# Tuning a minibinder against the ISPpu7 transposase

The target is ISPpu7, an IS21 family transposase from Hominifimenecus microfluidus, and the sequence here may cover just one domain. The binder is a helical miniprotein of 68 residues.

Target sequence: MATNRNNGIEATLLHLSRRPGEQTEVDWAGKTLTLSDSETGENSFAYLFVGVLAYNQYTYAEAFLNMGQENWISAHVNMFQHFQCVTRILVCDNLKTGVIQADKYSTKLNKTYQELAEHYNTAILPARISAPKDKPNAEGAVGLATRWITATVRNKKFFTLQELNQELHFRLKEINSRLFQKKEGSRLQVFLHEEKPFLAPLPSTPYELAQ

Starting binder: MTELQKEVNRKVESGMSIEEVAQEFYDRGIDFLDEHAGNPALASRRAIELLQAAKYALAYYGELEANQ

Backbone model:
């Protein structure tokens, strides 16, 4: 947790206080998953959305056929429905999705992503989630969850997006319910007892992308 | 330069550590979301500005330290 205070200041907010209910990290995973055509054997990519609560690593993941804005927004809506709450801050490090560079020291959300944030009463902050690739031992929560998820499915063949997501949801349930080895409870139990009570309920309607 | 960036600069120049300044602006952003939950558009937009000021503190002064 603590870093060498002589290393200079990291540019991300993920190293500030991580109290319960404050931060969810979201990103597209760096590794793709594979779908196979059952008749031709041709492979195509599936892209993994990962969202992780920073406090206790409670995790959501969902696969999509592309990393477009519609899928990014849908993933957030589905993740919030799964959690039944939203943290104060969402931290993302994906300049291709929902984020527009505004100037050297700030980034700006596109209109749609800002509208999502307002709908759920959260603040979306584009920031670096993990250390540079030359120092992998400072990996962020999304990266750790991604390695777990991809390891559990890598030896299975999937032919449809629905089939892949059914397996992902099964594996997520296992991971989130598994007892911690070094402390009491599970990701799910800690979430329900220590985080969710600090959070407002969802709005009465989910956000809908305007057409 | 935004007014929040100017405030960050004044606090660092007065002797606060970069971490202390960034934490202060982060906490103000969190508090603003809570205080203004009844007006989500205001809450979200202002909180983002405060959080970006915390990010500015870490990024700008981190660059200065790395260049020494």
């Amino acid at each position: 947790m603590a870093t060498n205070r002589n290393n200079g200041i990291e540019a991300t907010l993920l190293h500030l206080s991580r109290r319960p209910g404050e931060q969810t990290e979201v990103d597209w995973a760096g590794k793709t998953l594979t779908l196979s055509d059952s008749e031709t054997g041709e492979n195509s990519f599936a892209y993994l959305f990962v969202g992780v609560l920073a406090y206790n690593q409670y995790t959501y993941a969902e696969a999509f056929l592309n990393m477009g804005q519609e899928n990014w927004i849908s993933a957030h809506v589905n993740m919030f429905q799964h959690f039944q709450c939203v943290t104060r801050i969402l931290v993302c490090d994906n300049l291709k999705t929902g984020v527009i560079q505004a100037d050297k020291y700030s980034t700006k959300l596109n209109k749609t992503y800002q509208e999502l944030a307002e709908h759920y009463n959260t603040a979306i902050l584009p920031a670096r989630i993990s250390a540079p690739k030359d120092k992998p031992n400072a990996e962020g929560a999304v990266g750790l969850a991604t390695r777990w998820i991809t390891a559990t499915v890598r030896n299975k063949k999937f032919f449809t997006l629905q089939e892949l997501n059914q397996e992902l949801h099964f594996r997520l349930k296992e991971i989130n319910s598994r007892l911690f080895q070094k402390k009491e409870g599970s990701r799910l139990q800690v979430f329900l007892h220590e985080e969710k009570p600090f959070l407002a309920p969802l709005p009465s309607t989910p956000y809908e992308l305007a057409q | 330069m935004t007014e929040l960036q100017k405030e960050v600069n004044r606090k660092v120049e007065s002797g606060m550590s970069i971490e202390e300044v960034a934490q202060e602006f982060y906490d103000r952003g969190i508090d603003f979301l809570d205080e203004h939950a009844g007006n989500p558009a205001l809450a979200s937009r202002r909180a983002i500005e405060l959080l970006q000021a915390a990010k500015y503190a870490l990024a700008y002064y981190g660059e200065l330290e790395a260049n020494q």

The site combines helical residues (including L13 and E118), strand residues (I89 and A123 through P126) and loops (including R88, Y105 and T107). The binder faces it with its second and third helices. All structures and binding effects here are computed by a model, with nothing measured in the lab.

Each variant is built on and compared with the parent sequence, meaning the best design so far.

## I48->T

What does I48->T do in the middle of helix 3? The variant is predicted to bind more tightly. Isoleucine packs against the target's A123, whereas threonine touches L109 and hydrogen bonds to the backbone of I124. A small hydroxyl-bearing side chain probably suits this strand because it can satisfy an exposed backbone group. T48 joins the parent sequence.

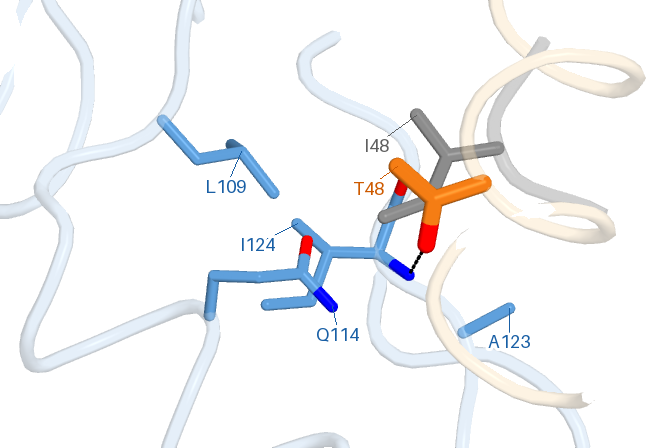
I48->T near the target's L109, A123 and I124, with the old side chain gray, the new one orange and target residues blue. Only one of the repeated predictions is pictured each time, with dashes for its possible hydrogen bonds; the text follows the consensus of the predictions, so the two can differ.

## A47->F

How does A47->F fare next door? It is far less likely to bind, by the model. The alanine only grazes the target's A123, and with phenylalanine the model cannot place the binder reliably. There may simply be no room for a ring, so A47 stays.

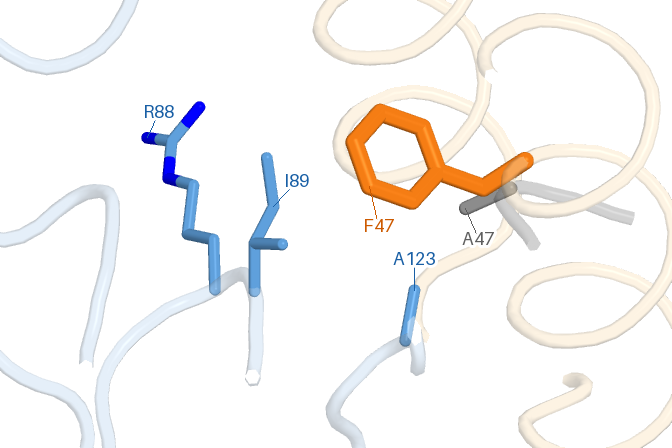
A47->F beside the target's R88, I89 and A123.

## Q52->M

Does Q52->M change anything a turn further along helix 3? The modelled interaction is about the same. Glutamine rests on the target's P126, and methionine adds T107 and L109. The wider nonpolar contact brings no evident benefit, and the parent keeps Q52.

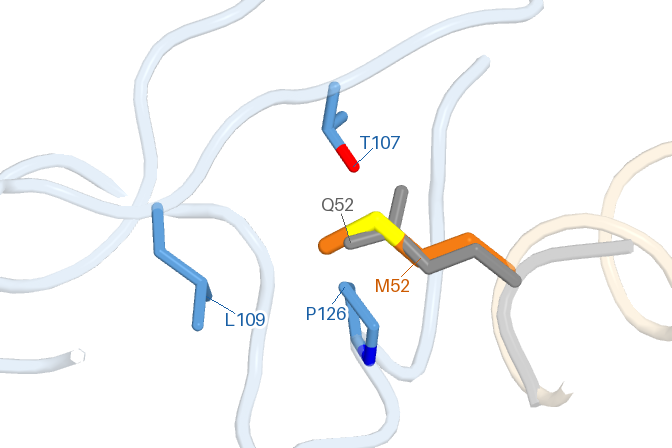
Q52->M with the target's T107, L109 and P126.

## I30->L/G62->Y

What comes of I30->L/G62->Y, one mutation in each contacting helix? The predicted effect is neutral. In helix 2, leucine meets the same target residues as isoleucine: E22, R88 and I89. Tyrosine reaches the target's R5 and N6, where glycine had no lasting contact, but this seems to add little. Neither mutation is kept.

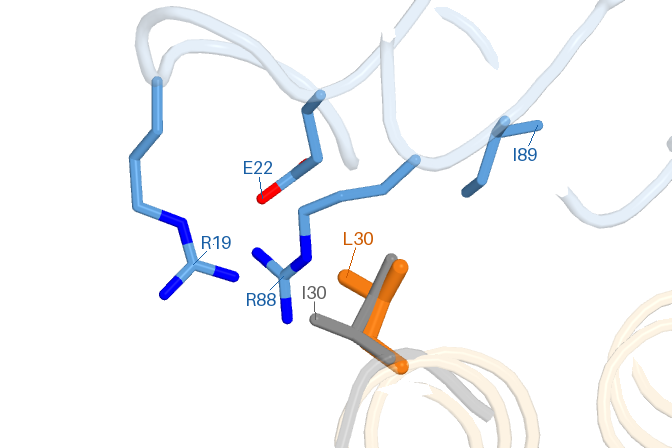
I30->L among the target's E22, R88 and I89.

## S44->G/K55->M

And S44->G/K55->M, both in helix 3? This variant is predicted to bind more weakly. Serine lies against the target's E118 and hydrogen bonds to the T122 backbone, while glycine merely brushes A123. Methionine trades lysine's contacts with L13 and P126, including a backbone hydrogen bond, for packing on L125. Either lost bond could matter, as could glycine's tendency to loosen a helix. The parent stands.

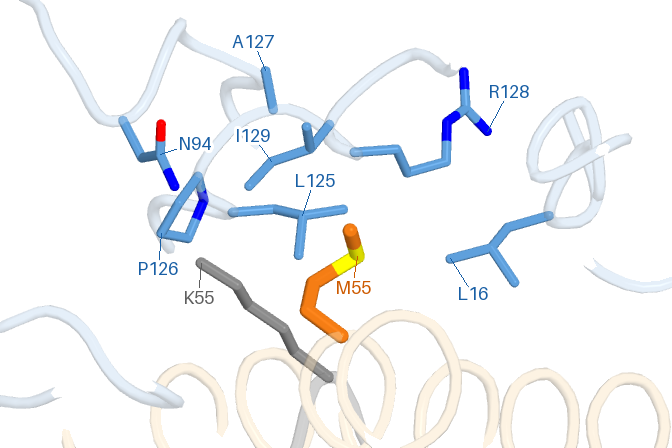
K55->M near the target's L125, P126 and A127.

## I30->F/E63->G

How does the model rate I30->F/E63->G? It is far inferior by the score. Phenylalanine keeps isoleucine's neighbours and gains a hydrogen bond from its backbone to the target's R88, but the binder shifts position. Near the end of helix 3, glycine gives up E63's salt bridge to the target's K104 and hydrogen bond to Y105. Crowding by the ring, the glycine, or both could be responsible, and both are dropped.

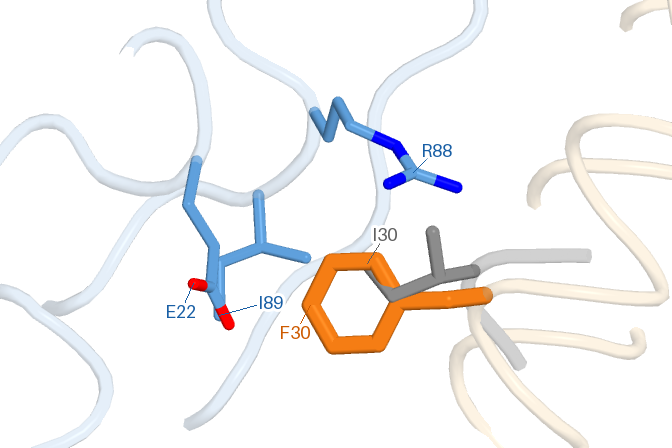
I30->F against the target's E22, R88 and I89.

## L58->K/E63->Q

What about L58->K/E63->Q, late in helix 3? Predicted binding hardly moves. Leucine packs on the target's I9, T12 and L13, while lysine touches I129 instead. Glutamine retains none of E63's steady contacts with K104 and Y105, which suggests those are dispensable and casts more suspicion on F30 in the previous variant. The parent is unchanged.

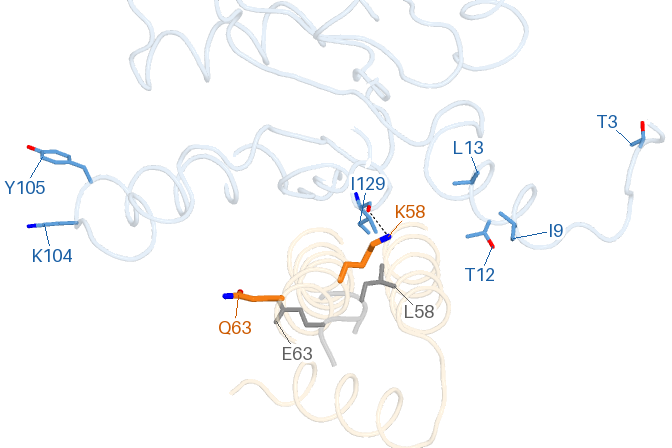
L58->K/E63->Q with the target's I9, T12, L13, K104, Y105 and I129.

## Y26->F/D34->Y

Where does Y26->F/D34->Y, in helix 2, leave the design? It is much less likely to bind, by the model, which finds no dependable arrangement for the complex. In the parent, Y26 hydrogen bonds to the target's E22 and Q23, and D34 forms a salt bridge with R88. Removing the hydroxyl and the negative charge together plausibly unseats the helix, though their shares cannot be separated. Y26 and D34 stay.

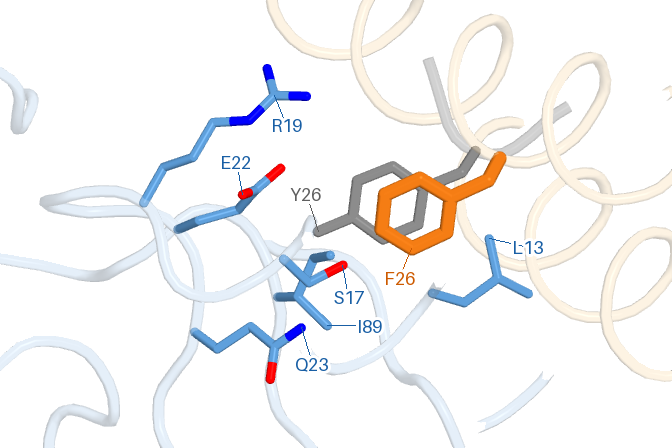
Y26->F near the target's E22, Q23 and I89.

## S44->A/R45->E

What is the effect of S44->A/R45->E, early in helix 3? The modelled interaction gets much weaker. Alanine still touches the target's E118 but loses serine's hydrogen bond to the T122 backbone. Glutamate, which only skims Q114, replaces arginine's salt bridge to E118 with a likely repulsive charge. Both variants lacking S44 have now suffered, though each carries a second mutation. This pair is discarded.

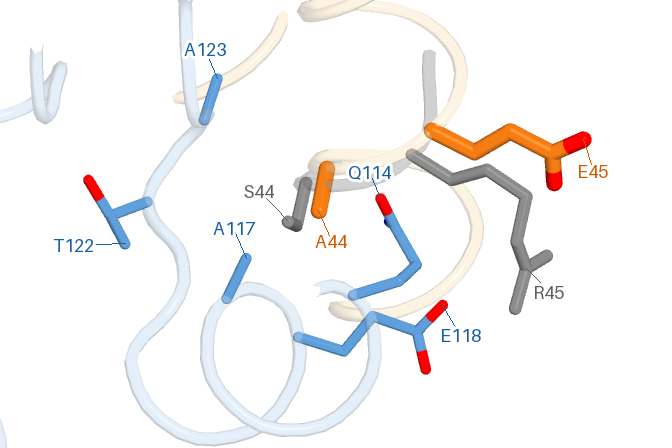
S44->A/R45->E facing the target's Q114, E118 and T122.

## K55->T/E63->K

How does K55->T/E63->K compare? It is level with the parent by the score. Threonine loses lysine's hydrogen bond to the target's P126 backbone and only brushes L125 through A127. K63 leaves K104 and Y105 and just reaches S130. Neither original residue looks essential, which makes G44 the likelier problem in S44->G/K55->M. Nothing is carried forward.

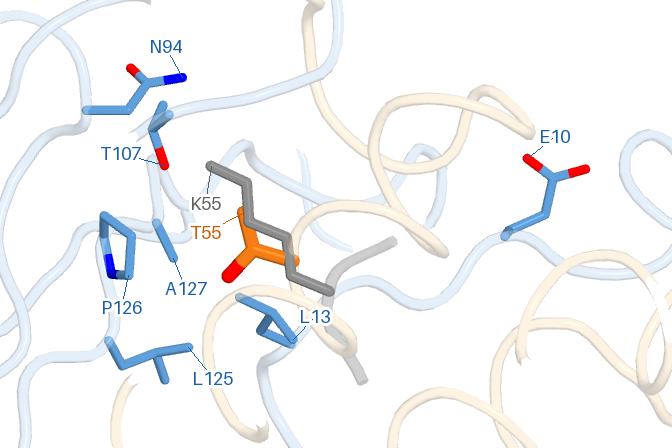
K55->T beside the target's L125, P126 and A127.

## E65->S

Does E65->S matter, near the binder's C-terminus? The model predicts no real change. Glutamate has no persistent target contact, and serine only grazes the target's R5. The position appears peripheral, and E65 remains.

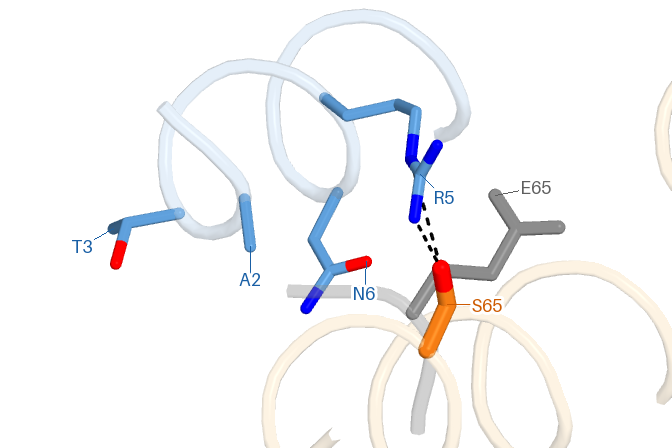
E65->S near the target's R5 and N6.

## Q23->R/L58->V

What happens with the binder mutations Q23->R/L58->V? The predicted effect is positive. In helix 2, arginine packs on the target's L16, just as glutamine does. In helix 3, the smaller valine keeps the target's I9 and L13 but lets go of T12. These contacts do not explain the gain, and neither mutation can be credited alone. Both enter the parent sequence, alongside T48.

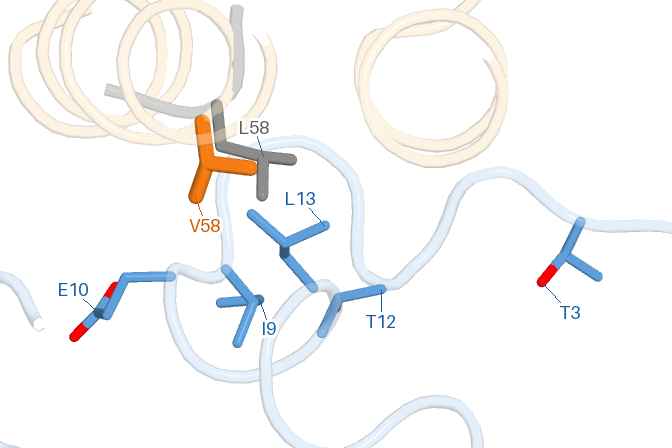
L58->V with the target's I9, T12 and L13.

## A59->V

What does A59->V do one residue further on? Predicted binding stays about where it is. Alanine scarcely meets the target's Y105, while valine packs on both Y105 and I9. Meanwhile the binder's T48 stops packing on I124 and V58 loses L13, perhaps cancelling the gain. The parent keeps A59.

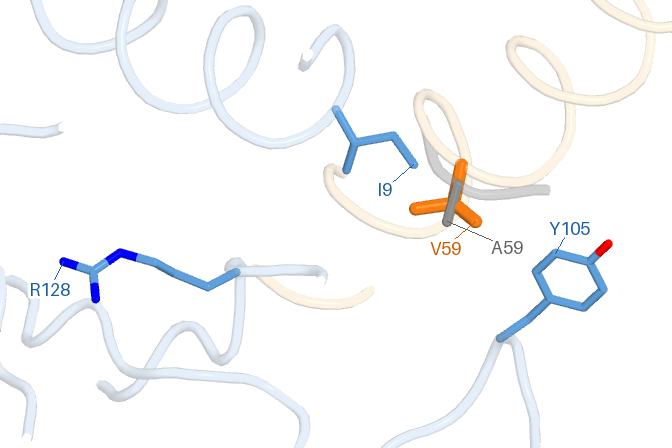
A59->V near the target's I9 and Y105.

## A41->S/A59->V

How does the combination A41->S/A59->V turn out? The modelled interaction again holds steady. Near the start of helix 3, serine turns alanine's packing on the target's E118 into a hydrogen bond, and V59 rests on Y105. Since A59->V alone is neutral, the new bond seems worth little, possibly because water serves the glutamate equally well. Neither is adopted.

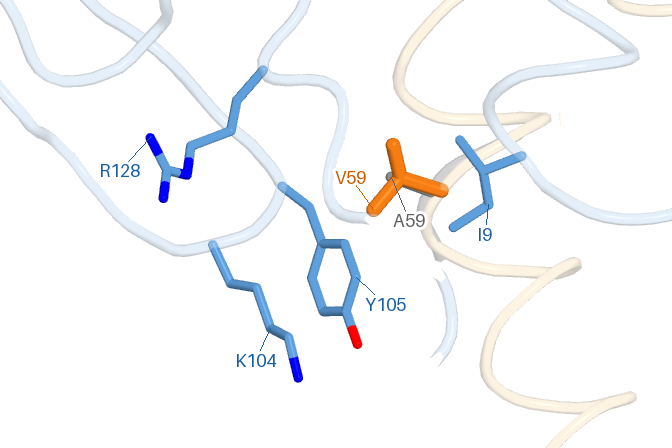
A59->V with the target's I9, K104 and Y105.

## D34->S/A59->S

And the two serines of D34->S/A59->S? The variant is predicted to bind far more weakly. S34 loses the salt bridge to the target's R88, barely reaching it, and S59 brushes I9 in place of Y105. The binder's K55 and Y56 also lose contacts. Position 59 tolerates valine, and both variants lacking D34 fare very poorly, so the missing charge is the likely cause, although it is never tested alone. The parent is retained.

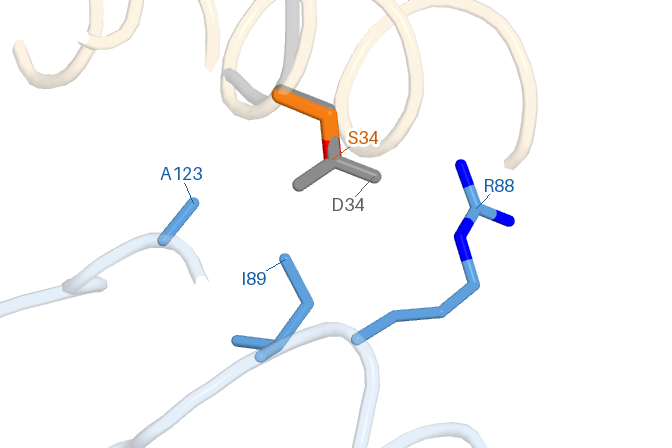
D34->S near the target's R88 and I89, with the old binder laid onto the new pose.

## A41->S/Q52->M

What does A41->S/Q52->M bring? It is about as likely to bind as the parent, by the model. This time serine hardly touches the target's E118, on which alanine packs. Methionine exchanges glutamine's hydrogen bond to the T107 backbone for packing on T107 and L109, and keeps P126. Both positions seem permissive, and neither mutation is kept.

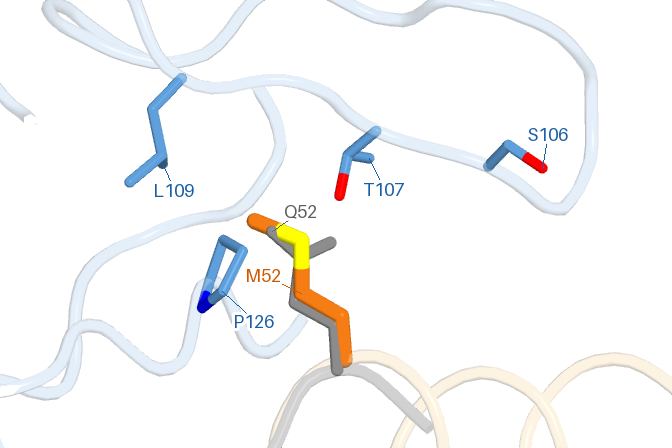
Q52->M among the target's T107, L109 and P126.

## The resulting design

The best design carries Q23->R/I48->T/L58->V. It is far superior to the start by the score, and the model is confident in its interface.

Final sequence: MTELQKEVNRKVESGMSIEEVAREFYDRGIDFLDEHAGNPALASRRATELLQAAKYAVAYYGELEANQ

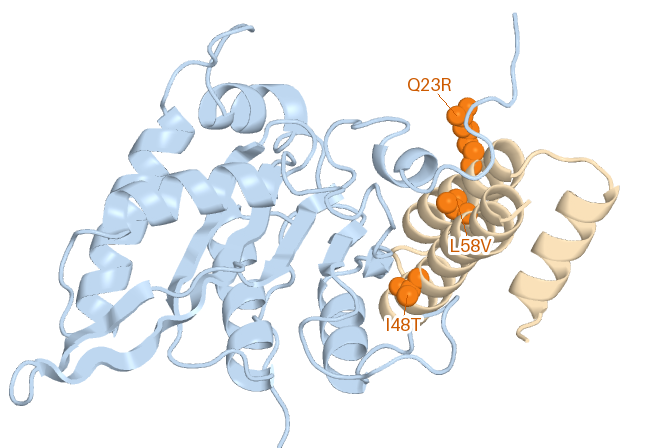
The final complex, with the target pale blue, the binder pale orange and the side chains that differ from the start as orange spheres.

## What this target wants

On helix 2, the predictions favor an acid at binder position 34 to pair with the target's R88, and a tyrosine at 26 to hydrogen bond with the target's E22 and Q23. Between them, position 30 takes isoleucine or leucine. On helix 3, they favor small hydroxyl-bearing residues at 44 and 48, which bond to the target backbone at T122 and I124, and a positive charge at 45 facing E118. Of these preferences, only T48 is shown by a single mutation. Binder R23 and V58, against the target's L16, I9 and L13, are favored as a pair.

The predictions argue against a bulky ring at 47 and, less certainly, at 30, and against removing the polar anchors at 26, 34, 44 and 45. Binder positions 41, 52, 55, 59, 62, 63 and 65 each accept some substitution, but extra contacts there bring no predicted gain. This site appears to reward well-placed hydrogen bonds and matched charges more than added bulk.